# Reading a minibinder's interface with cysteine dioxygenase

An arginine stands on a strand of this Hyphomicrobiales cysteine dioxygenase, offering a charged tip and a long aliphatic stem within a site rich in aromatic and hydrophobic residues. An 83-residue minibinder is modelled against it. All structures and binding outcomes here are computational estimates, and none has been measured.

Target sequence: MQGFLGEERRGAVLNALRTHEGTCSRDYLAAARAVLNELVAVPDLIQRLPLLRKPGGYTRNLLAGNDAVSVWAIVWGEGSTTCIHDHHCSCCFGVVSGTVTETWYRAIDANRAVPTEEQERQAAYVACMVPSGPNIHRMQNRGMGDAISIHIYGYDHHLHDSSVETEYTAVAG

Starting binder: MTEEQKKTLAEIKKLVDELTSKNIKDKSPEELEEIAEKAIEKIEKFKKENPDKTELIDEDQGIDVDYVNNVYNTYSGKDKKPI

Co-folded model of the target and the binder:
């Protein structure tokens, strides 16, 4: 992703996300939230990036990364949805534009989950989750037009294909 | 660096340039997948044949491998990765 962050801004973001205590620590999560709050406050910067788009689906656009973290812009096409999943790493995200529906789940066994709550996440919303706490959800764009979010994951994108640990099948509540 | 190595890097750079935002708008998902796949194949071949020159496959040299992989993964129908 040449151009958006530029070398200086990419470096500043990655430096702000440095941690001696790991990417699930309280101080790291506070830093990740601070980075997200700054980025969602200037949505035009993200929206001007040459982000890939996929009608009916979502795209993942790498903005920055190193041996500990990766920062992505996700474009949610109208009607797009993730699987129901949890994470092997910390997941922090912020909504840049549009609305993303986040549905939370509770596992009932190794591969099935029931919904527990659902929220519409508007622009400027920021949240973090970690593997040691509740972290099973699905994200969807039920609105009109594209939605955009920024995600900061506690993994090296050269070592992992995604943040997902387990995919679940929904069971009616 | 040999003339053959320079020519191969130029070919890779040309493929990667076709995936820039200016050029991507006029291409179908199938074209984008094909261009990205060709670029990945040439990059992998270059690295295998020139292990002492892998630093030349670099974003600063006009070859953003992470971006090329992202284009391929986005438009490929073969392996849809979760978020």
């Amino acid at each position: 992703m040449q151009g958006f962050l530029g070398e200086e801004r990419r470096g500043a973001v990655l430096n702000a996300l440095r941690t001696h205590e790991g990417t699930c620590s309280r101080d790291y999560l506070a830093a990740a939230r601070a980075v997200l709050n700054e980025l969602v406050a200037v949505p035009d910067l993200i929206q001007r990036l040459p982000l890939l788009r996929k009608p009916g689906g979502y795209t993942r656009n790498l903005l920055a990364g190193n041996d500990a973290v990766s920062v992505w812009a996700i474009v949610w096409g109208e009607g797009s949805t993730t699987c129901i999943h949890d994470h092997h790493c910390s997941c922090c995200f912020g909504v840049v534009s549009g609305t993303v529906t986040e549905t939370w789940y509770r596992a009932i066994d190794a591969n099935r989950a029931v919904p527990t709550e659902e929220q519409e996440r508007q622009a400027a919303y920021v949240a973090c989750m970690v593997p040691s706490g509740p972290n099973i959800h699905r994200m969807q764009n039920r609105g009109m037009g594209d939605a955009i979010s920024i995600h900061i994951y506690g993994y090296d994108h050269h070592l992992h294909d995604s943040s997902v640990e387990t995919e679940y099948t929904a069971v009616a509540g | 660096m040999t003339e053959e190595q320079k020519k191969t890097l130029a070919e890779i750079k040309k493929l990667v340039d076709e995936l820039t935002s200016k050029n991507i708008k006029d291409k179908s998902p199938e074209e984008l997948e094909e261009i990205a796949e060709k670029a990945i194949e040439k990059i992998e071949k270059f690295k295998k044949e020139n292990p002492d020159k892998t630093e030349l496959i670099d974003e600063d040299q006009g070859i953003d491998v992470d971006y090329v992989n992202n284009v391929y993964n986005t438009y490929s129908g073969k392996d849809k990765k979760p978020i």

That arginine is target R60. The binder's fourth helix lies across target L52 and L62, and its tail ends with I83 in a pocket formed by target Y58, I74, W76, T82 and H85. Each variant is built from the reference, the best design so far.

## The rim and the tail

The T20S variant should bind more tightly than the starting design, and it becomes the reference. Neither residue at this loop position holds a lasting target contact. Binder I83 gains a backbone hydrogen bond with target S163, but the local contacts do not explain why.

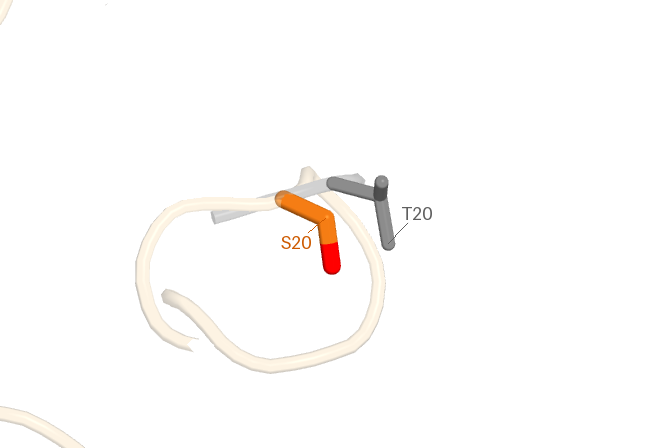
T20S, with the old side chain gray and the new one orange; target residues, blue in other close-ups, are too distant to draw. Here and below, any dashes link polar atoms that lie close in one sampled model; the description keeps to bonds found in a majority of the models.

On this prediction, K81A would leave binding about the same, so the reference stays. The tail lysine only brushes target S162, V164 and E167, whereas alanine rests against target Y58 and hydrogen-bonds to it through the backbone, apparently an even trade.

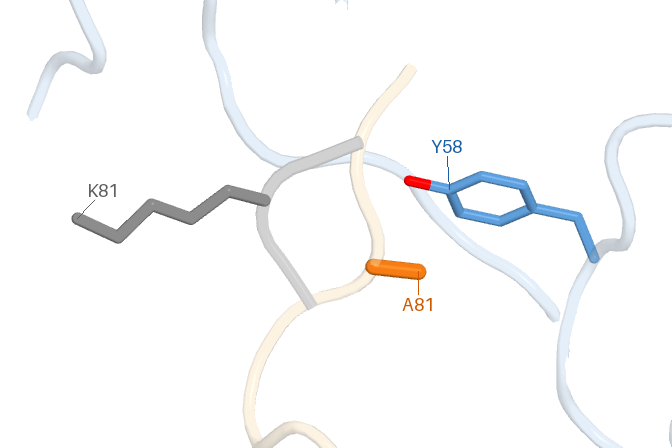
K81A beside target Y58, with the old binder laid onto the new pose.

## The helices and neighbouring loops

In silico, D66N with G77N should lower affinity. In helix 4, binder D66 touches target M1 and L62 and hydrogen-bonds to target H157, while binder G77 has no stable contact. The variant cannot be placed reliably. Losing the aspartate's charge may matter, but neither mutation is tested alone.

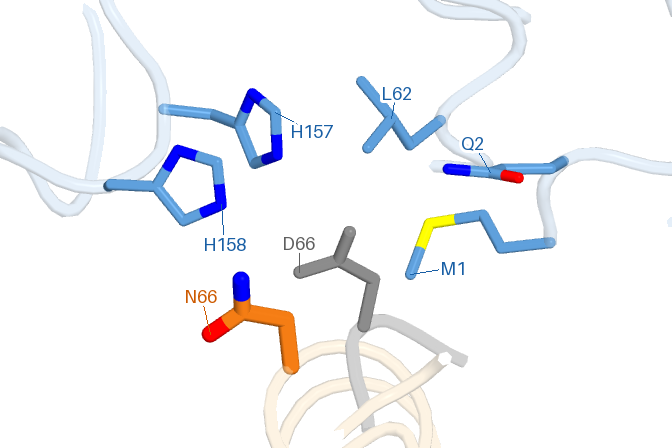
D66N with target M1, L62 and H157.

The variant combining I24L and P82D is predicted to be the stronger binder, and both mutations carry forward. In helix 2, leucine settles against target L52, which isoleucine only grazes. In the tail, proline's glancing contacts give way to an aspartate that forms a salt bridge with target R60 and hydrogen bonds with target Y58 and S162. Binder D79 also pairs with that arginine. Better packing, charge pairing or both could account for the gain.

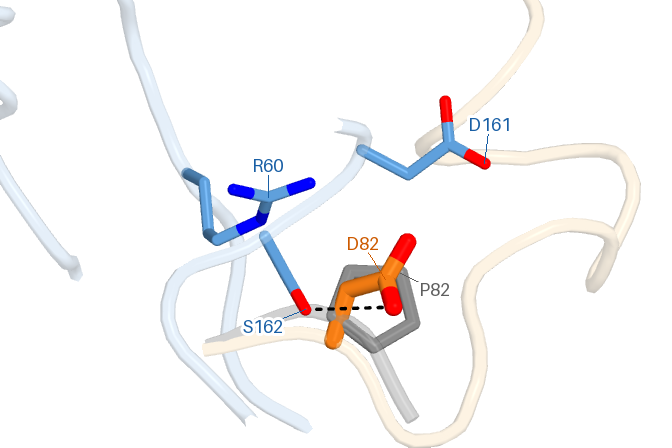
P82D with target R60, D161 and S162.

The L24V and D66I variant should bind less tightly than the reference. The shorter valine meets target R53 instead of L52. Isoleucine keeps contact with target L62 and reaches R10, but its side chain cannot hydrogen-bond to target H157. The binder shifts, and its E59 loses a salt bridge to target R10.

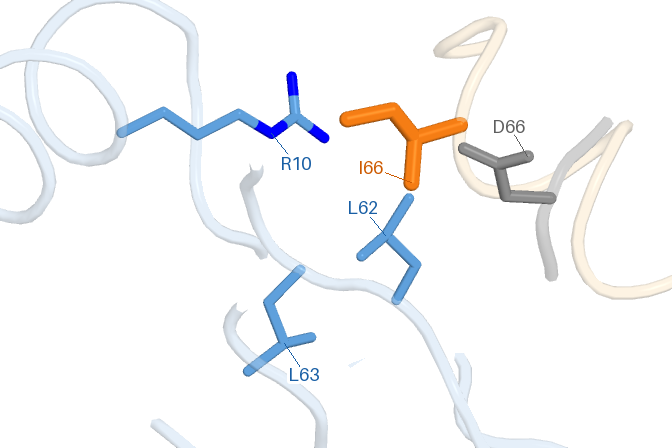
D66I with target R10 and L62, the old binder laid onto the new pose.

## The terminal pocket and the strand around R60

On this prediction, D82H with I83F would make binding much weaker. Histidine gives up the aspartate's salt bridge to target R60 and hydrogen bond to target S162. Phenylalanine stays in the pocket and also reaches target M139 and H151. The ring may be too bulky, or the lost polar contacts may outweigh its extra packing.

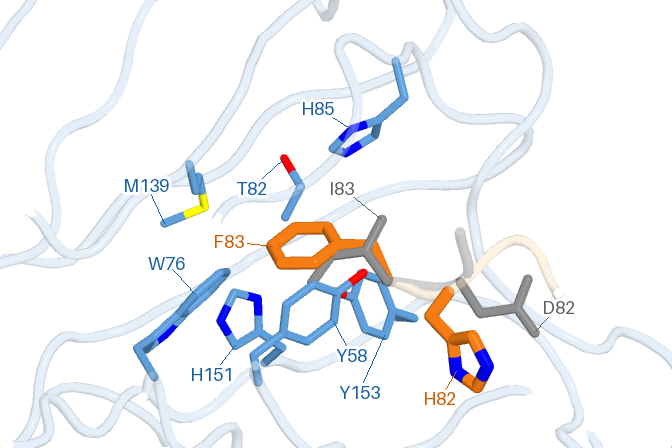
I83F and D82H with target Y58, W76, M139 and H151.

In silico, E59L with N70K should sharply lower affinity. Binder E59, in a loop, pairs with target R10 and bonds to the backbone of target G3, while N70 in helix 4 bonds to the target backbone at R60 and L62. No dependable pose emerges. Leucine cannot form a salt bridge and lysine poorly mimics an amide, so either could be responsible.

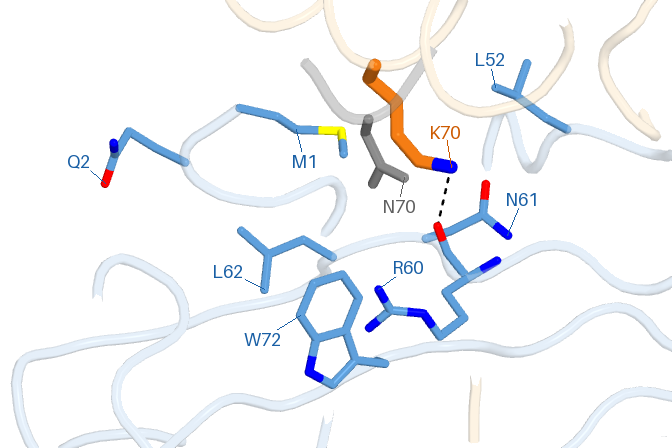
N70K with target R60, N61 and L62.

The I83V variant is expected to be a far weaker binder. Valine still touches target Y58, I74 and W76, but loses packing against target T82, H85 and V164 and the backbone bonds to target S163. Neighbouring binder D82 loses contacts too. Removing a single methylene group seems enough to unseat the tail.

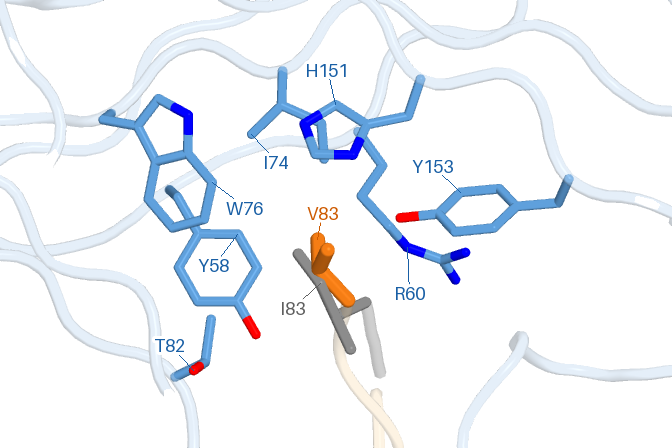
I83V with target Y58, I74, W76 and T82.

The Y67T and I83L variant should bind far less tightly than the reference. In helix 4, Y67 lies against target F4, and threonine removes that aromatic ring. Leucine matches the size of the pocket's isoleucine but branches differently. With the variant's placement uncertain, neither explanation can be singled out.

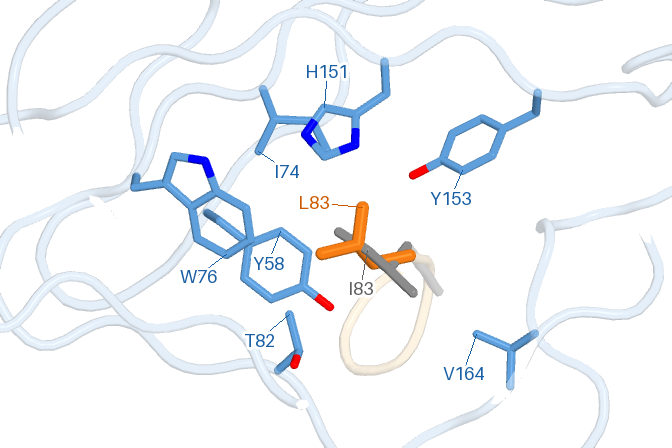
I83L with target Y58, I74 and W76.

On this prediction, D79W with D82Q would make binding much stronger, and this variant becomes the reference. Both tail aspartates surrender their salt bridges to target R60. Tryptophan instead lies against target R60 and W72, while glutamine retains the hydrogen bonds to target Y58 and S162 and adds one from its backbone to R60. Covering the arginine may be worth more than pairing with its charge, since exposed salt bridges compete with water, though the mutations' shares are unknown.

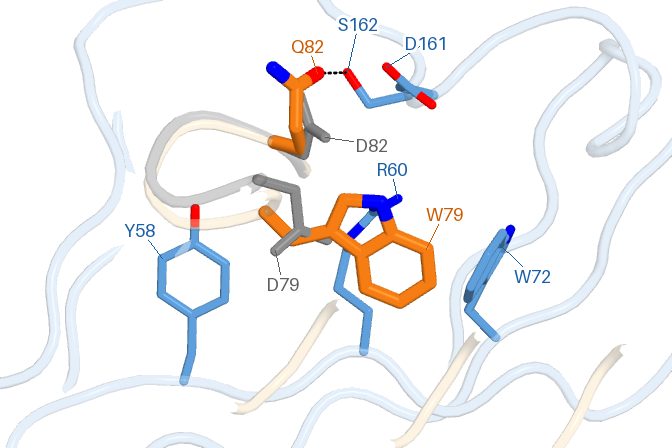
D82Q and D79W with target Y58, R60, W72 and S162.

## Helix 4 and the tail

In silico, D66S with I83V should greatly lower affinity. Serine only skims target H157 and H158, losing the aspartate's hydrogen bond and its contact with target L62. Valine loses target Y58, I74, W76 and S163. Because I83V alone is already very costly, the serine's contribution is unclear.

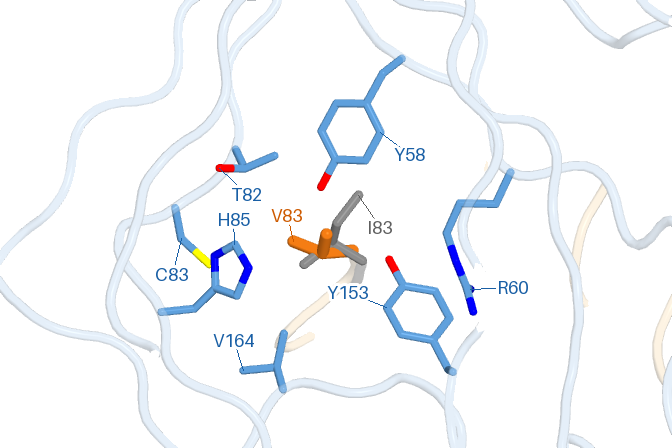
I83V with target T82, H85 and V164.

The S21E and Y75F variant is modelled as a much weaker binder. Glutamate in helix 2 touches target P50 just as serine does. In helix 4, phenylalanine loses the tyrosine's hydrogen bond to the backbone of target R53 and hardly reaches target L52. The hydroxyl plausibly holds the ring in place, although the new charge could also contribute.

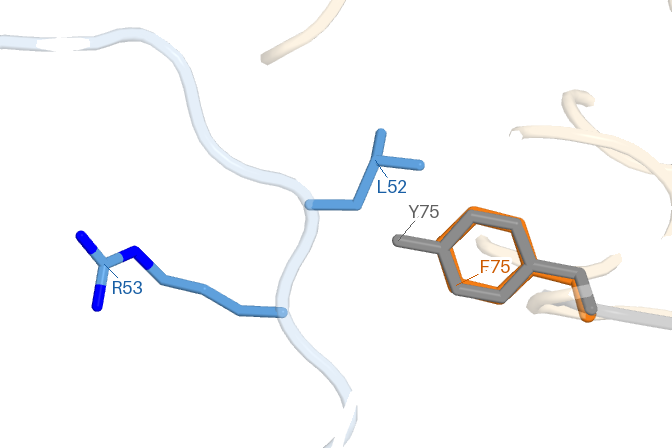
Y75F with target L52 and R53.

The W79D and Q82P variant should bind far less tightly than the reference. Both positions return to their starting residues. Aspartate restores a salt bridge to target R60 but sacrifices the tryptophan's packing, and proline loses target D161 and S162. Charge pairing evidently does not cover these combined losses.

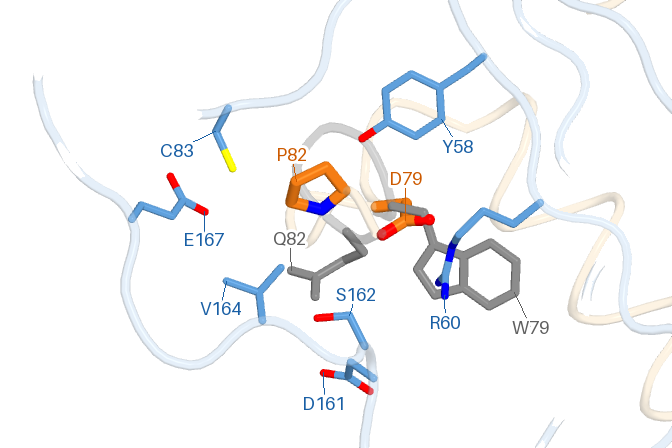
Q82P and W79D with target R60, D161 and S162.

On this prediction, Y75F with Q82D would make binding much weaker. Phenylalanine again loses the bond to target R53, and aspartate leaves target D161 and S162 for target T82 and C83 as the binder shifts. Aspartate at this position belongs to an earlier reference, so its fit may depend on its neighbours.

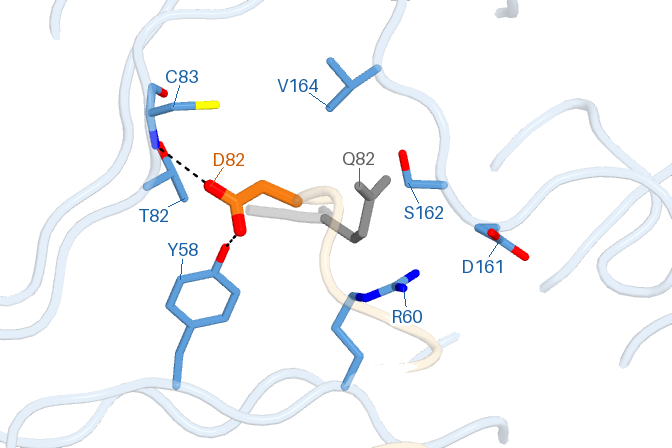
Q82D with target Y58, T82, C83 and S162.

## Around helices 1 and 2

In silico, S20T with S21T should markedly lower affinity. Binder T20 now touches target P50, while binder residue 21 leaves P50 to bond with the backbone of target L49 and L51. The binder moves, separating its L24 from target L52 and its E59 from target R10. The new local contacts appear to come at the expense of the wider fit.

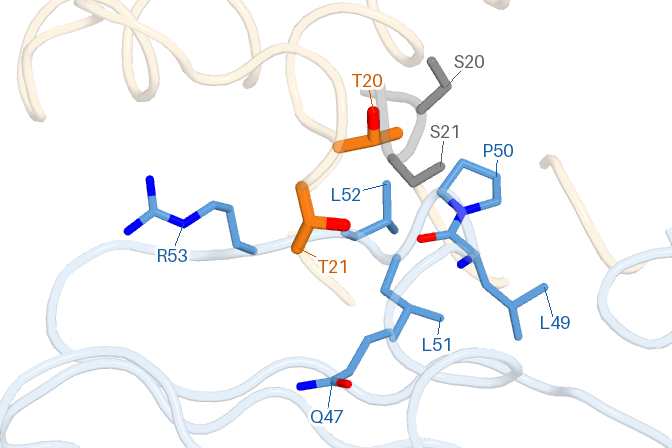
S21T and S20T with target L49, P50 and L51, the old binder laid onto the new pose.

The V16L variant is predicted to be far the weaker binder. Neither side chain at this helix 1 position steadily touches the target, although binder Q82 loses contact with target D161. The contacts explain little here; the larger residue may disturb the binder's own packing.

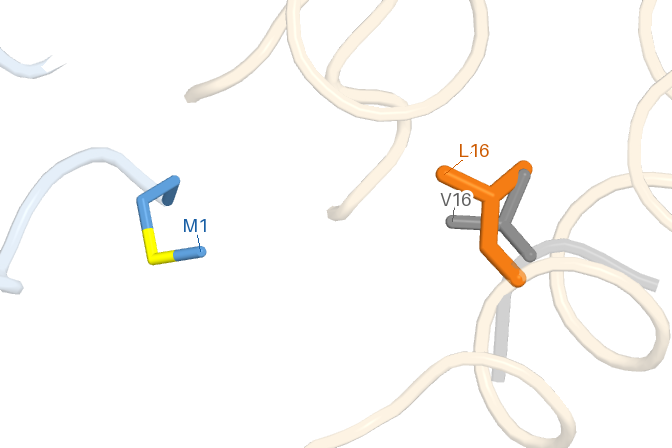
V16L with target M1.

## The aromatic contact at target F4

The Y67H and K78Y variant should bind much less tightly than the reference. Histidine puts a smaller, more polar ring where binder Y67 meets target F4, and tyrosine replaces a tail lysine that merely grazes target D161. No trustworthy pose results, leaving the cause unresolved.

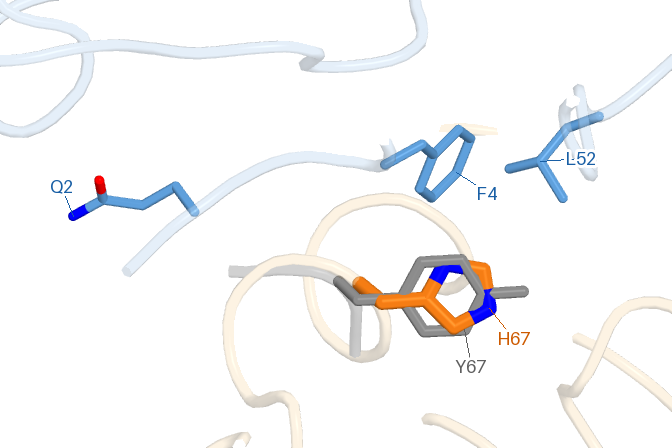
Y67H with target Q2, F4 and L52.

## The whole interface

The best design is the D79W and D82Q variant, which is predicted to bind far more tightly than the start. Relative to the starting sequence, it carries T20S, I24L, D79W and P82Q.

Final binder: MTEEQKKTLAEIKKLVDELSSKNLKDKSPEELEEIAEKAIEKIEKFKKENPDKTELIDEDQGIDVDYVNNVYNTYSGKWKKQI

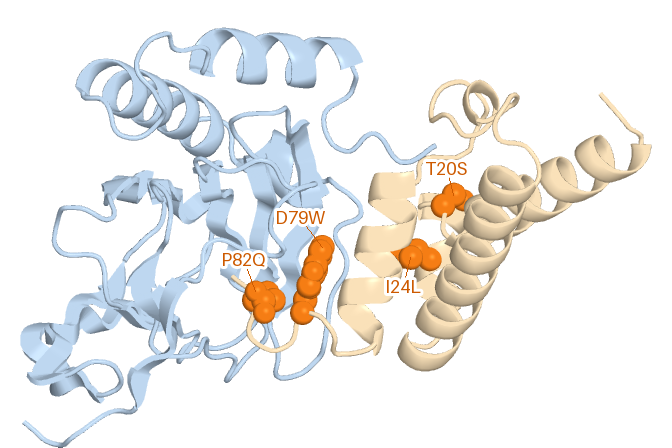
The final complex, with the target pale blue, the binder pale orange and side chains that differ from the start as orange spheres.

The predictions favor a tail that fits closely. Binder I83 fills the pocket around target Y58 and W76, a broad aromatic at 79 covers target R60 and W72, and a neutral, polar glutamine at 82 bonds to target S162. The case for isoleucine over valine is the most direct, because a single mutation isolates it.

Elsewhere, on evidence from paired mutations, they favor keeping binder D66 and N70 for hydrogen bonds, Y67 for aromatic packing, Y75 for both ring and hydroxyl, L24 against target L52 and an acidic E59 opposite target R10. They also favor small serines at binder positions 20 and 21 and valine at 16. They argue against reshaping the terminal isoleucine, stripping polar groups from helix 4 or adding bulk at 16, 20 and 21, even when a mutation creates new contacts.